# A nanobody against a death-on-curing family toxin

Let's begin with the surface our nanobody covers: a mostly helical patch of leucines and aromatic rings, mixed with charged side chains. It belongs to a type II toxin-antitoxin system death-on-curing family toxin from Rubrobacteraceae. The structures are modeled, so every effect on binding is a prediction, not a measurement.

Our target: MPPLGKKPGLPEVLFFHTVSIEQYGGSEGVRDKESLLAAIERPWQASFGQEHFVSTFERAAALMETIIRRHPFVDGNKRTATASASYLLSTFGYEIEAEQQDLEDFAVSIAVGGMDTTENSHWFERHSRKS

Our starting nanobody: QVQLQESGGGLEQPGGSLRLSCATSGVSSSSSIIGWYRQAPGKQRELVATFLNPTNTLYADFVEGRFTISRDNAKNTVYLQMNGLRPEDTAVYYCHAFQVDEETVEVRHYWGQGTQVTVSS

Predicted complex (target, then binder):
Amino acid sequence: MPPLGKKPGLPEVLFFHTVSIEQYGGSEGVRDKESLLAAIERPWQASFGQEHFVSTFERAAALMETIIRRHPFVDGNKRTATASASYLLSTFGYEIEAEQQDLEDFAVSIAVGGMDTTENSHWFERHSRKS
Amino acid sequence: QVQLQESGGGLEQPGGSLRLSCATSGVSSSSSIIGWYRQAPGKQRELVATFLNPTNTLYADFVEGRFTISRDNAKNTVYLQMNGLRPEDTAVYYCHAFQVDEETVEVRHYWGQGTQVTVSS
């Protein structure tokens, strides 16, 4: 079980979506409610008593990937995913240190595919510092 | 019946300070995100600062450390302490509550009527 108060919840993720649309345009809305709820839970999933993701970087990657690839929002999926993953890292004491363009390129690379969660977690590890 | 009532706006000189207050009622702290937006004439409303939850806050980049959001739960009041005011901070400041029905995944926005902040040029 994750520590109380460190897991990004539905209100936080939906708020990041709202802000993303306000700042960058597009249509506000949840296209697929079940996919959204599943994305929020994926970083914390376990099977047969074994957590699928243990490190904070793996959990941030799992969250970001699932929002981007499942596309639960009408628009703003990449930006919402990025904000949500950044928030998860920050609640565990890490801050992303990357140029905005590098962060956008990473989000695009996740959407294109070809890298697994472990590989994506290494990006977070390389581009985060302990705060 | 969420109700939000702002106060504390006014006229100030550059470099000055103001403290905005938002009296809240009908807001659930476990499912509500509460904070401040502003709207300058001819511009879109933009986020200033908000409590994402009881322990985490979000500030817009333009705040640059000049504003601090805080709350007093005993008084059901959220504050925005504004220091180092600049003419570009001139705007109507709105208290905003964001609620999510976690069963239906429905979002509701609540807005106060706004309080005017004017910083002389």
């Amino acid at each position: 079980m994750p520590p109380l108060g460190k897991k990004p919840g539905l209100p936080e993720v939906l708020f990041f979506h709202t802000v993303s649309i306000e700042q960058y345009g597009g249509s506000e809305g949840v296209r697929d409610k079940e996919s959204l709820l599943a994305a929020i839970e994926r970083p914390w999933q376990a099977s047969f008593g074994q957590e699928h993701f243990v490190s904070t970087f793996e959990r941030a990657a799992a969250l970001m990937e699932t929002i981007i690839r499942r596309h639960p929002f009408v628009d703003g999926n990449k930006r919402t995913a990025t904000a949500s993953a950044s928030y998860l890292l920050s609640t565990f004491g890490y801050e992303i240190e990357a140029e905005q363009q590098d962060l956008e390129d990473f989000a695009v690379s996740i959407a294109v595919g070809g890298m697994d969660t472990t590989e994506n977690s290494h990006w977070f590890e390389r581009h985060s510092r302990k705060s | 019946q969420v109700q939000l009532q702002e106060s504390g706006g006014g006229l100030e000189q550059p470099g000055g300070s103001l403290r905005l207050s938002c009296a809240t009622s009908g807001v659930s702290s476990s499912s509500s995100i509460i904070g401040w937006y502003r709207q300058a004439p001819g511009k879109q409303r933009e986020l200033v600062a908000t409590f994402l939850n009881p322990t985490n806050t979000l500030y817009a980049d333009f705040v640059e450390g000049r504003f601090t959001i805080s709350r007093d739960n005993a008084k059901n009041t959220v504050y925005l302490q504004m220091n180092g005011l600049r003419p570009e901070d001139t705007a109507v400041y709105y208290c905003h509550a964001f609620q999510v029905d976690e069963e239906t995944v429905e979002v509701r926005h609540y807005w106060g009527q706004g309080t005017q902040v004017t910083v002389s040029s």

We number each chain sequentially, without an antibody scheme. The nanobody's three binding loops share the patch: CDR1 meets target Pro11 and Phe15, CDR2 reaches Phe16 and Tyr87, and CDR3 lies across Leu10 and Leu14. Each mutant is made from the current lead, initially this starting design, and compared with it.

## 1. L52R, F98G, V100L

Binder Leu52 rests against target Phe15, Phe16 and Tyr87. In CDR3, Phe98 covers target Leu14, Phe15 and Thr18, while Val100 meets target Leu10, Pro11 and Leu14.

Computed binding goes down sharply, and no reliable pose emerges. Putting a charge among aromatic rings and deleting a large side chain could both hurt, but we cannot separate the three substitutions.

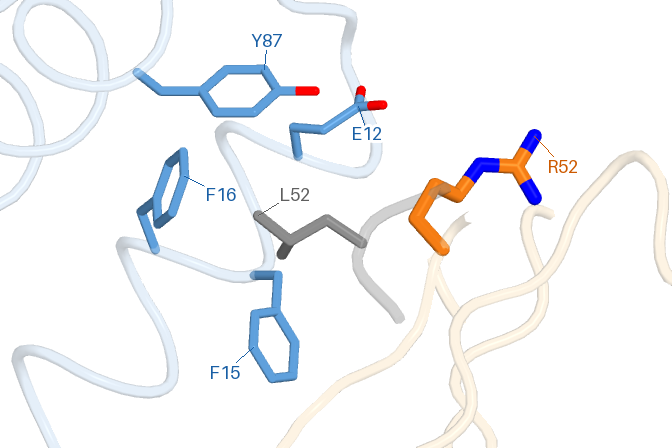
L52R overlaid on the earlier pose, with the old side chain gray, the new one orange, and target Phe15, Phe16 and Tyr87 blue. Each close-up shows one of several predicted models, with close polar atoms joined by dashes; the description keeps to bonds found in a majority of the models.

## 2. L52Y, N56Q, V100F

Binder Leu52 and Val100 both become aromatic. Binder Asn56, which hydrogen-bonds to target Tyr87, gains a carbon.

This mutant is a much poorer predicted binder, and its placement is uncertain. The larger side chains may simply lack room.

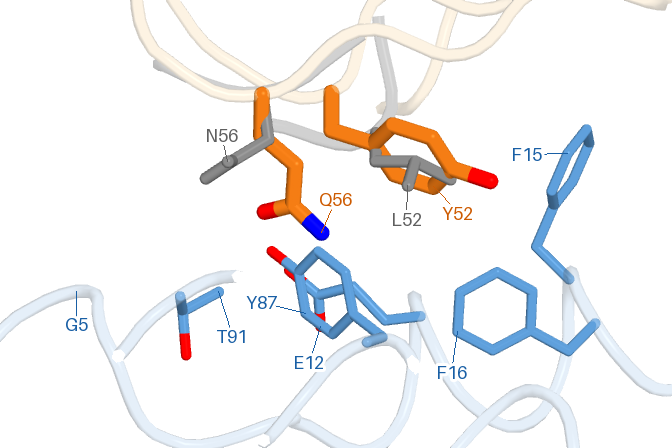
L52Y and N56Q on the earlier pose, near target Phe15, Phe16 and Tyr87.

## 3. L52I, F98G

Binder Leu52 and Phe98 both touch target Phe15. One becomes its isomer, and the other loses its side chain.

By the score, the result is far inferior. Binder Ile52 touches target Glu12 and Tyr87 but neither phenylalanine, and Gly98 holds no lasting contact. Binder Leu58 picks up target Phe16, and His109 hydrogen-bonds to target Glu28, apparently too little to replace the lost nonpolar packing.

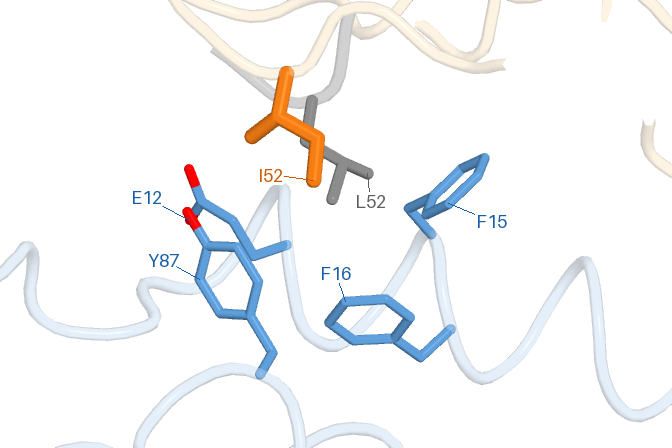
L52I with target Glu12, Phe15, Phe16 and Tyr87.

## 4. N56R, V105T, H109F

Alongside binder Asn56, a partner of target Tyr87, two CDR3 residues change. Val105 lies against target Leu10 and Lys33, and His109 grazes target Thr18 and Glu28.

Computed binding goes far down, leaving no dependable structure. Perhaps threonine's hydroxyl suits a nonpolar contact poorly, or arginine is too long to replace asparagine.

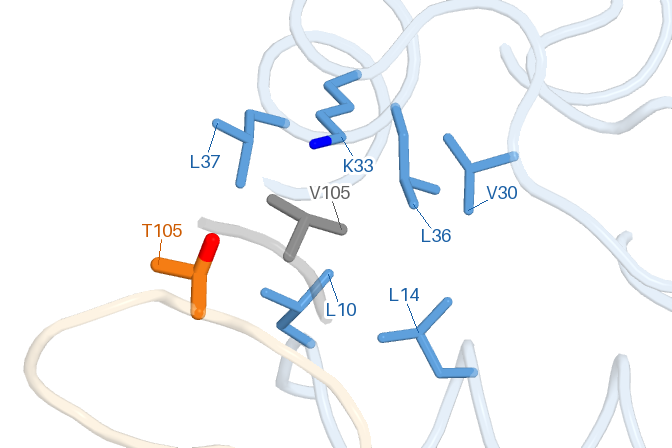
V105T on the earlier pose, near target Leu10, Leu14 and Lys33.

## 5. L52N, F98Y, H109L

Binder Leu52 and Phe98, both against target Phe15, gain polar groups, while the peripheral His109 turns nonpolar.

We get a much poorer predicted binder, with contacts we cannot trust. One plausible cost is burying polar groups without hydrogen-bond partners.

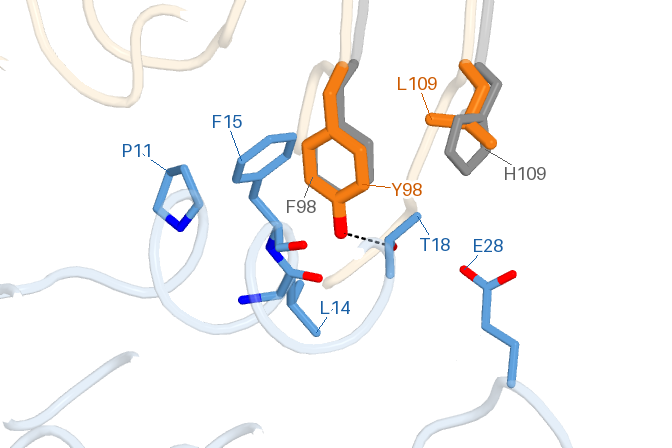
F98Y and H109L with target Leu14, Phe15, Thr18 and Glu28.

## 6. I33A, N56H, T104L

Binder Ile33, in CDR1, sits on target Pro11 and Phe15. Binder Asn56 bonds to target Tyr87, and Thr104, in CDR3, makes a backbone hydrogen bond with target Lys33.

The mutant is far inferior by the score and finds no convincing pose. Alanine may be too short to cover target Phe15, though either other substitution could contribute.

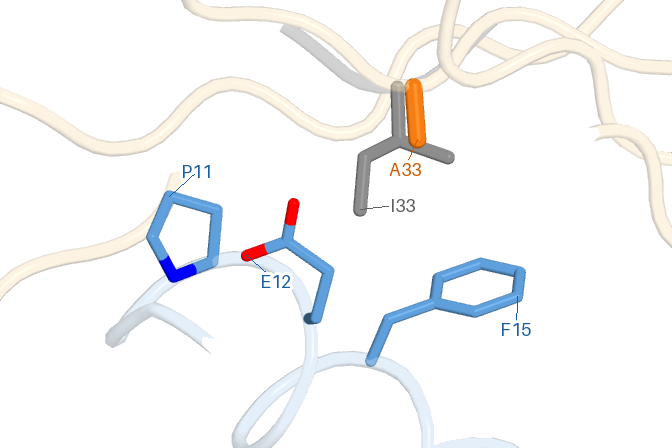
I33A on the earlier pose, near target Pro11, Glu12 and Phe15.

## 7. I33V, F98Y, T104F

Around target Phe15, binder Ile33 loses a carbon and Phe98 gains a hydroxyl. Binder Thr104, beside target Lys33, becomes aromatic.

Down goes computed binding, by a wide margin. With the pose unresolved, disturbed packing around target Phe15 is only a guess.

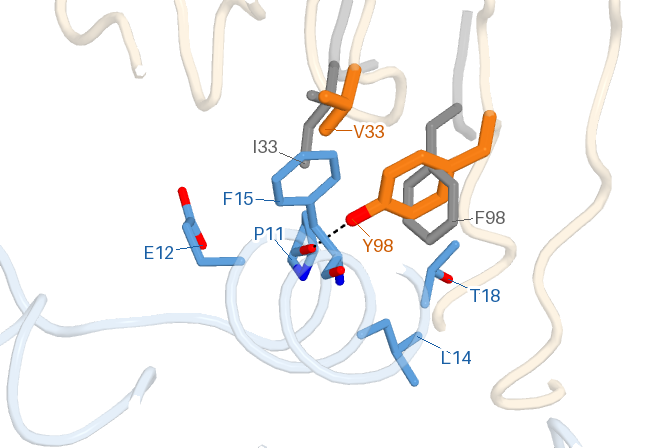
F98Y and I33V with target Pro11, Leu14, Phe15 and Thr18.

## 8. L58K, E102Y

In CDR2, Leu58 just brushes target Phe15 and Phe16. In CDR3, Glu102 leans on target Leu10.

This is a poorer predicted binder, and it docks differently. Binder Lys58 forms a salt bridge with target Glu12 and a hydrogen bond to the backbone of target Lys7. Binder Tyr102 meets target Gln23 through packing and a backbone hydrogen bond. These attractive contacts seem not to repay leaving the original arrangement.

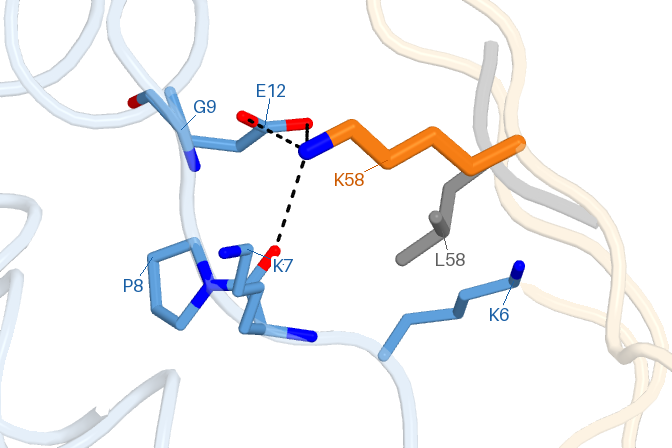
L58K near target Lys7 and Glu12, with the old binder laid onto the new pose.

## 9. I33L, N53D, T55V

Binder Ile33 touches target Pro11 and Phe15. In CDR2, Asn53 hydrogen-bonds to target Glu12 and Tyr87, while Thr55 has no regular partner on the target.

Computed binding goes up, and all three substitutions enter the current lead. Binder Leu33 stays on target Phe15, and Val55 remains unengaged. Binder Asp53 gives up target Glu12, keeps the bond to Tyr87, and packs against Tyr87 and Lys6. A negative charge may suit that nearby lysine, but no substitution earns the credit alone.

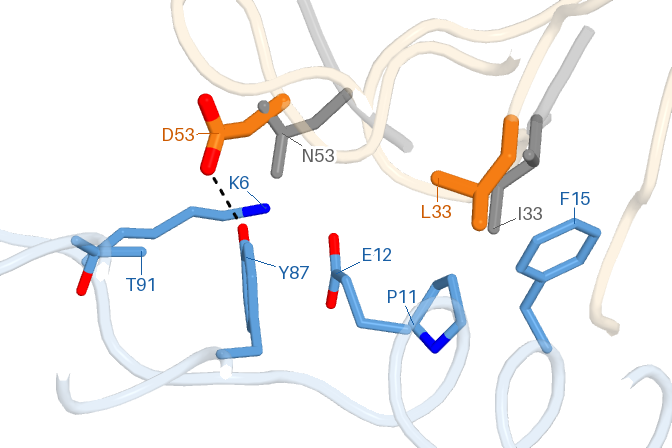
I33L and N53D with target Lys6, Phe15 and Tyr87.

## 10. L33M, V107L, H109Y

Binder Leu33 rests on target Phe15. In CDR3, Val107 contacts target Leu14, and His109 skims target Thr18 and Glu28.

Against the current lead, this mutant is far inferior by the score. Its position is unclear, although longer or bulkier side chains might crowd the target helix.

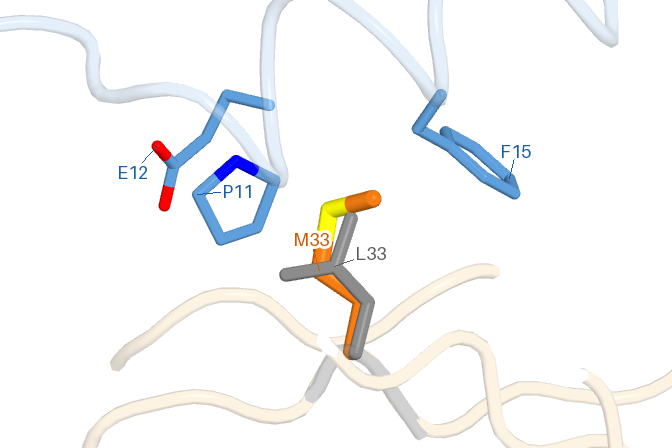
L33M on the earlier pose, near target Pro11, Glu12 and Phe15.

## 11. S30D, S31N

Two CDR1 serines, Ser30 and Ser31, make only glancing contact with target Pro11.

The mutant is a better predicted binder and becomes the current lead. Both new residues still only graze that proline. Elsewhere, binder Leu58 settles onto target Phe15, and Asp53 loses its packing with target Lys6. The local contacts do not explain the gain, which may be indirect.

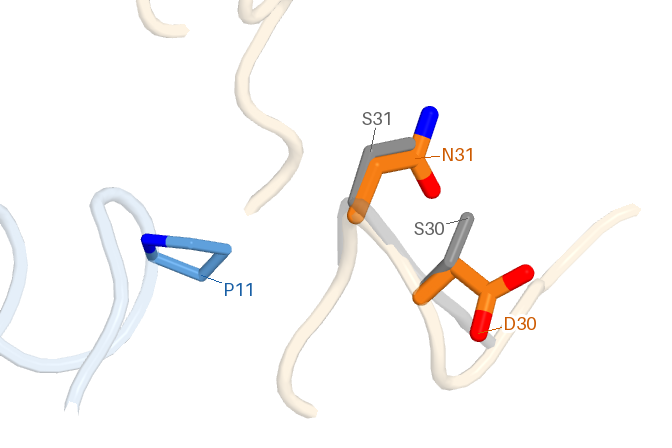
S30D and S31N beside target Pro11.

## 12. D30G, L33Y, H109N

In the current lead, Leu33 covers target Pro11 and Phe15. Binder Asp30 lightly touches target Pro11, as His109 does target Thr18.

Computed binding goes down steeply. Binder Tyr33 keeps both partners and adds a hydrogen bond to target Glu12, while Gly30 and Asn109 disengage. Despite some new packing elsewhere, binder Asn56 loses its packing on target Tyr87, and Leu58 on target Phe15. Accommodating the larger ring may displace CDR2.

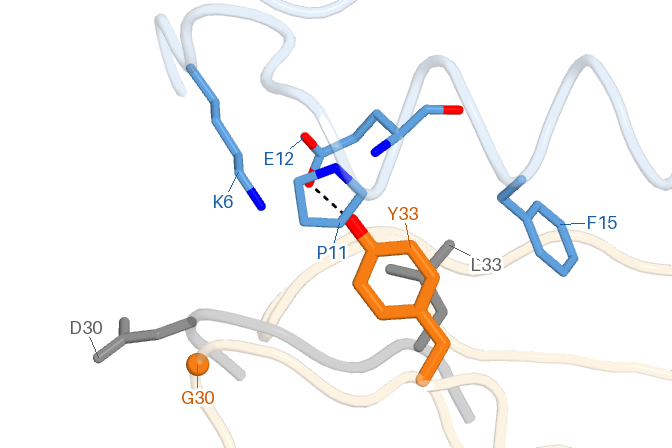
L33Y and D30G with target Pro11, Glu12 and Phe15.

## 13. L52W, F98L, V105D

Binder Leu52 now lies against target Phe16 and Tyr87, with a backbone hydrogen bond to the latter. Binder Phe98 covers target Leu14, Phe15 and Thr18, and Val105 meets target Leu10, Leu14 and Lys33.

The result is a much poorer predicted binder with no settled pose. Tryptophan may overfill its site, leucine may underfill its own, and aspartate brings charge beside two target leucines.

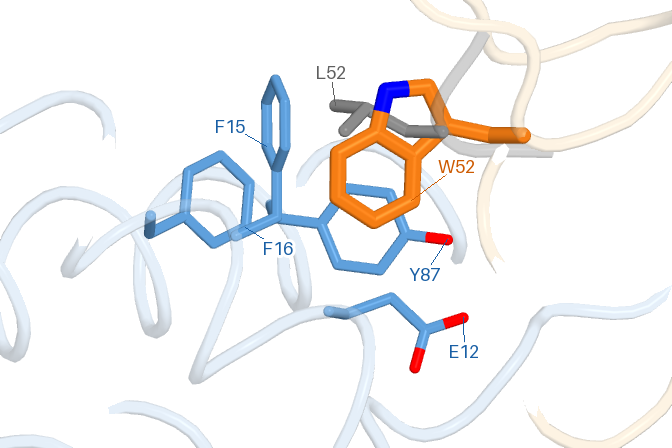
L52W with target Glu12, Phe15, Phe16 and Tyr87.

## 14. D30Y, L52Y

Tyrosine replaces both binder Asp30, at the edge of target Pro11, and binder Leu52, against target Phe16 and Tyr87.

By the score, this pair is far inferior. Binder Tyr30 finds no stable contact. Binder Tyr52 touches target Phe15, Phe16 and Tyr87, but the backbone hydrogen bond disappears. Binder Leu47, Asn56 and Phe98 also lose packing on target Val19, Tyr87 and Thr18, respectively, suggesting that the extra bulk props the interface apart.

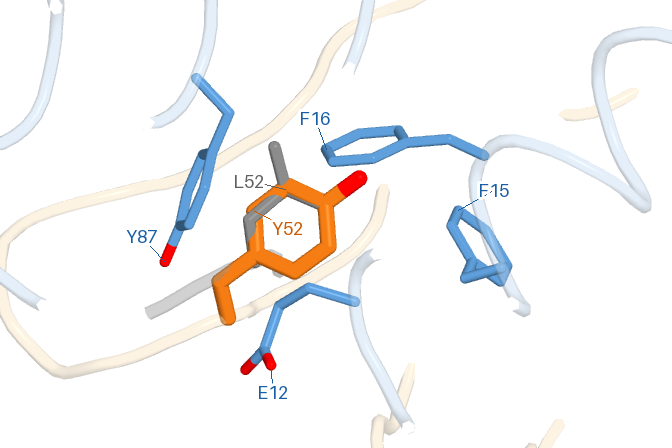
L52Y with target Glu12, Phe15, Phe16 and Tyr87.

## 15. D53G, L58S

Binder Asp53 contacts target Leu4 and hydrogen-bonds to target Tyr87, while binder Leu58 rests on target Phe15.

Computed binding goes down a long way. Neither smaller residue keeps a lasting contact. Binder Leu33 gains target Glu12, but Tyr37, in the nanobody framework, loses its hydrogen bond and packing with target Glu22. Removing two CDR2 supports may loosen the wider interface.

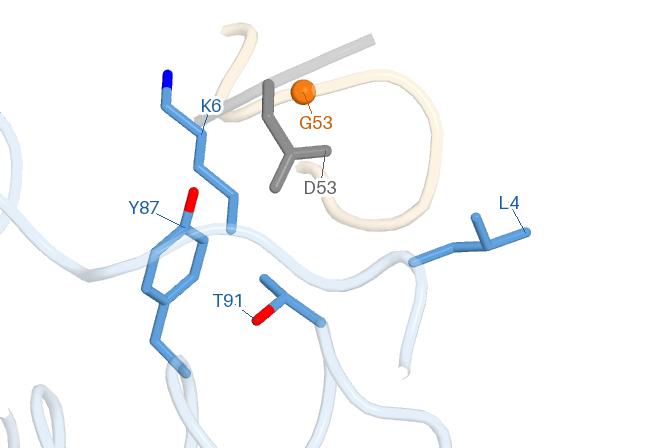
D53G with target Leu4, Lys6, Tyr87 and Thr91.

## What this target wants from a binder

Our best design is mutant 11, carrying S30D, S31N, I33L, N53D and T55V. It is a far better predicted binder than the start, with a confidently modeled interface.

Its sequence: QVQLQESGGGLEQPGGSLRLSCATSGVSSDNSLIGWYRQAPGKQRELVATFLDPVNTLYADFVEGRFTISRDNAKNTVYLQMNGLRPEDTAVYYCHAFQVDEETVEVRHYWGQGTQVTVSS

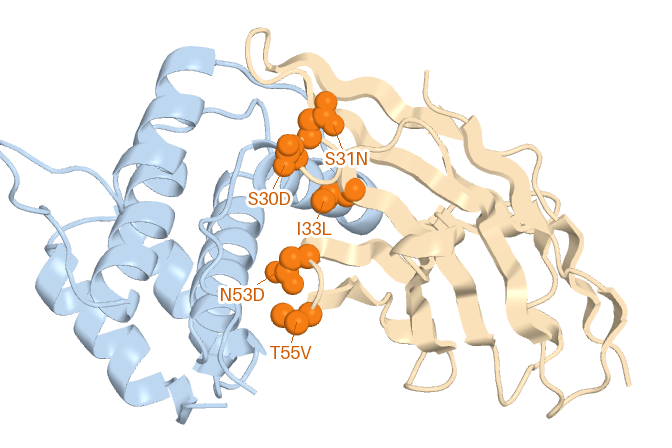
The final complex, with the target pale blue, the binder pale orange and the substituted side chains as orange spheres.

The predictions favor closely fitted nonpolar side chains around target Phe15, supplied by binder Leu33, Leu47, Leu58 and Phe98, with Thr50 alongside. Compact valines at binder positions 100, 105 and 107 cover the patch around target Leu10 and Leu14.

At target Tyr87, the favored arrangement pairs binder Leu52 with the short polar side chains of Asp53 and Asn56. Binder Tyr37 adds a hydrogen bond to target Glu22, and the polar pair Asp30 and Asn31 is preferred at the rim.

The predictions argue against bulky rings at binder positions 33 and 52, replacing Phe98, trimming positions 53 and 58 together, and putting charge into the nonpolar contacts. Every mutant combines substitutions, so these preferences remain inferences. Above all, the predictions favor preserving the fit of the whole patch over adding one appealing contact.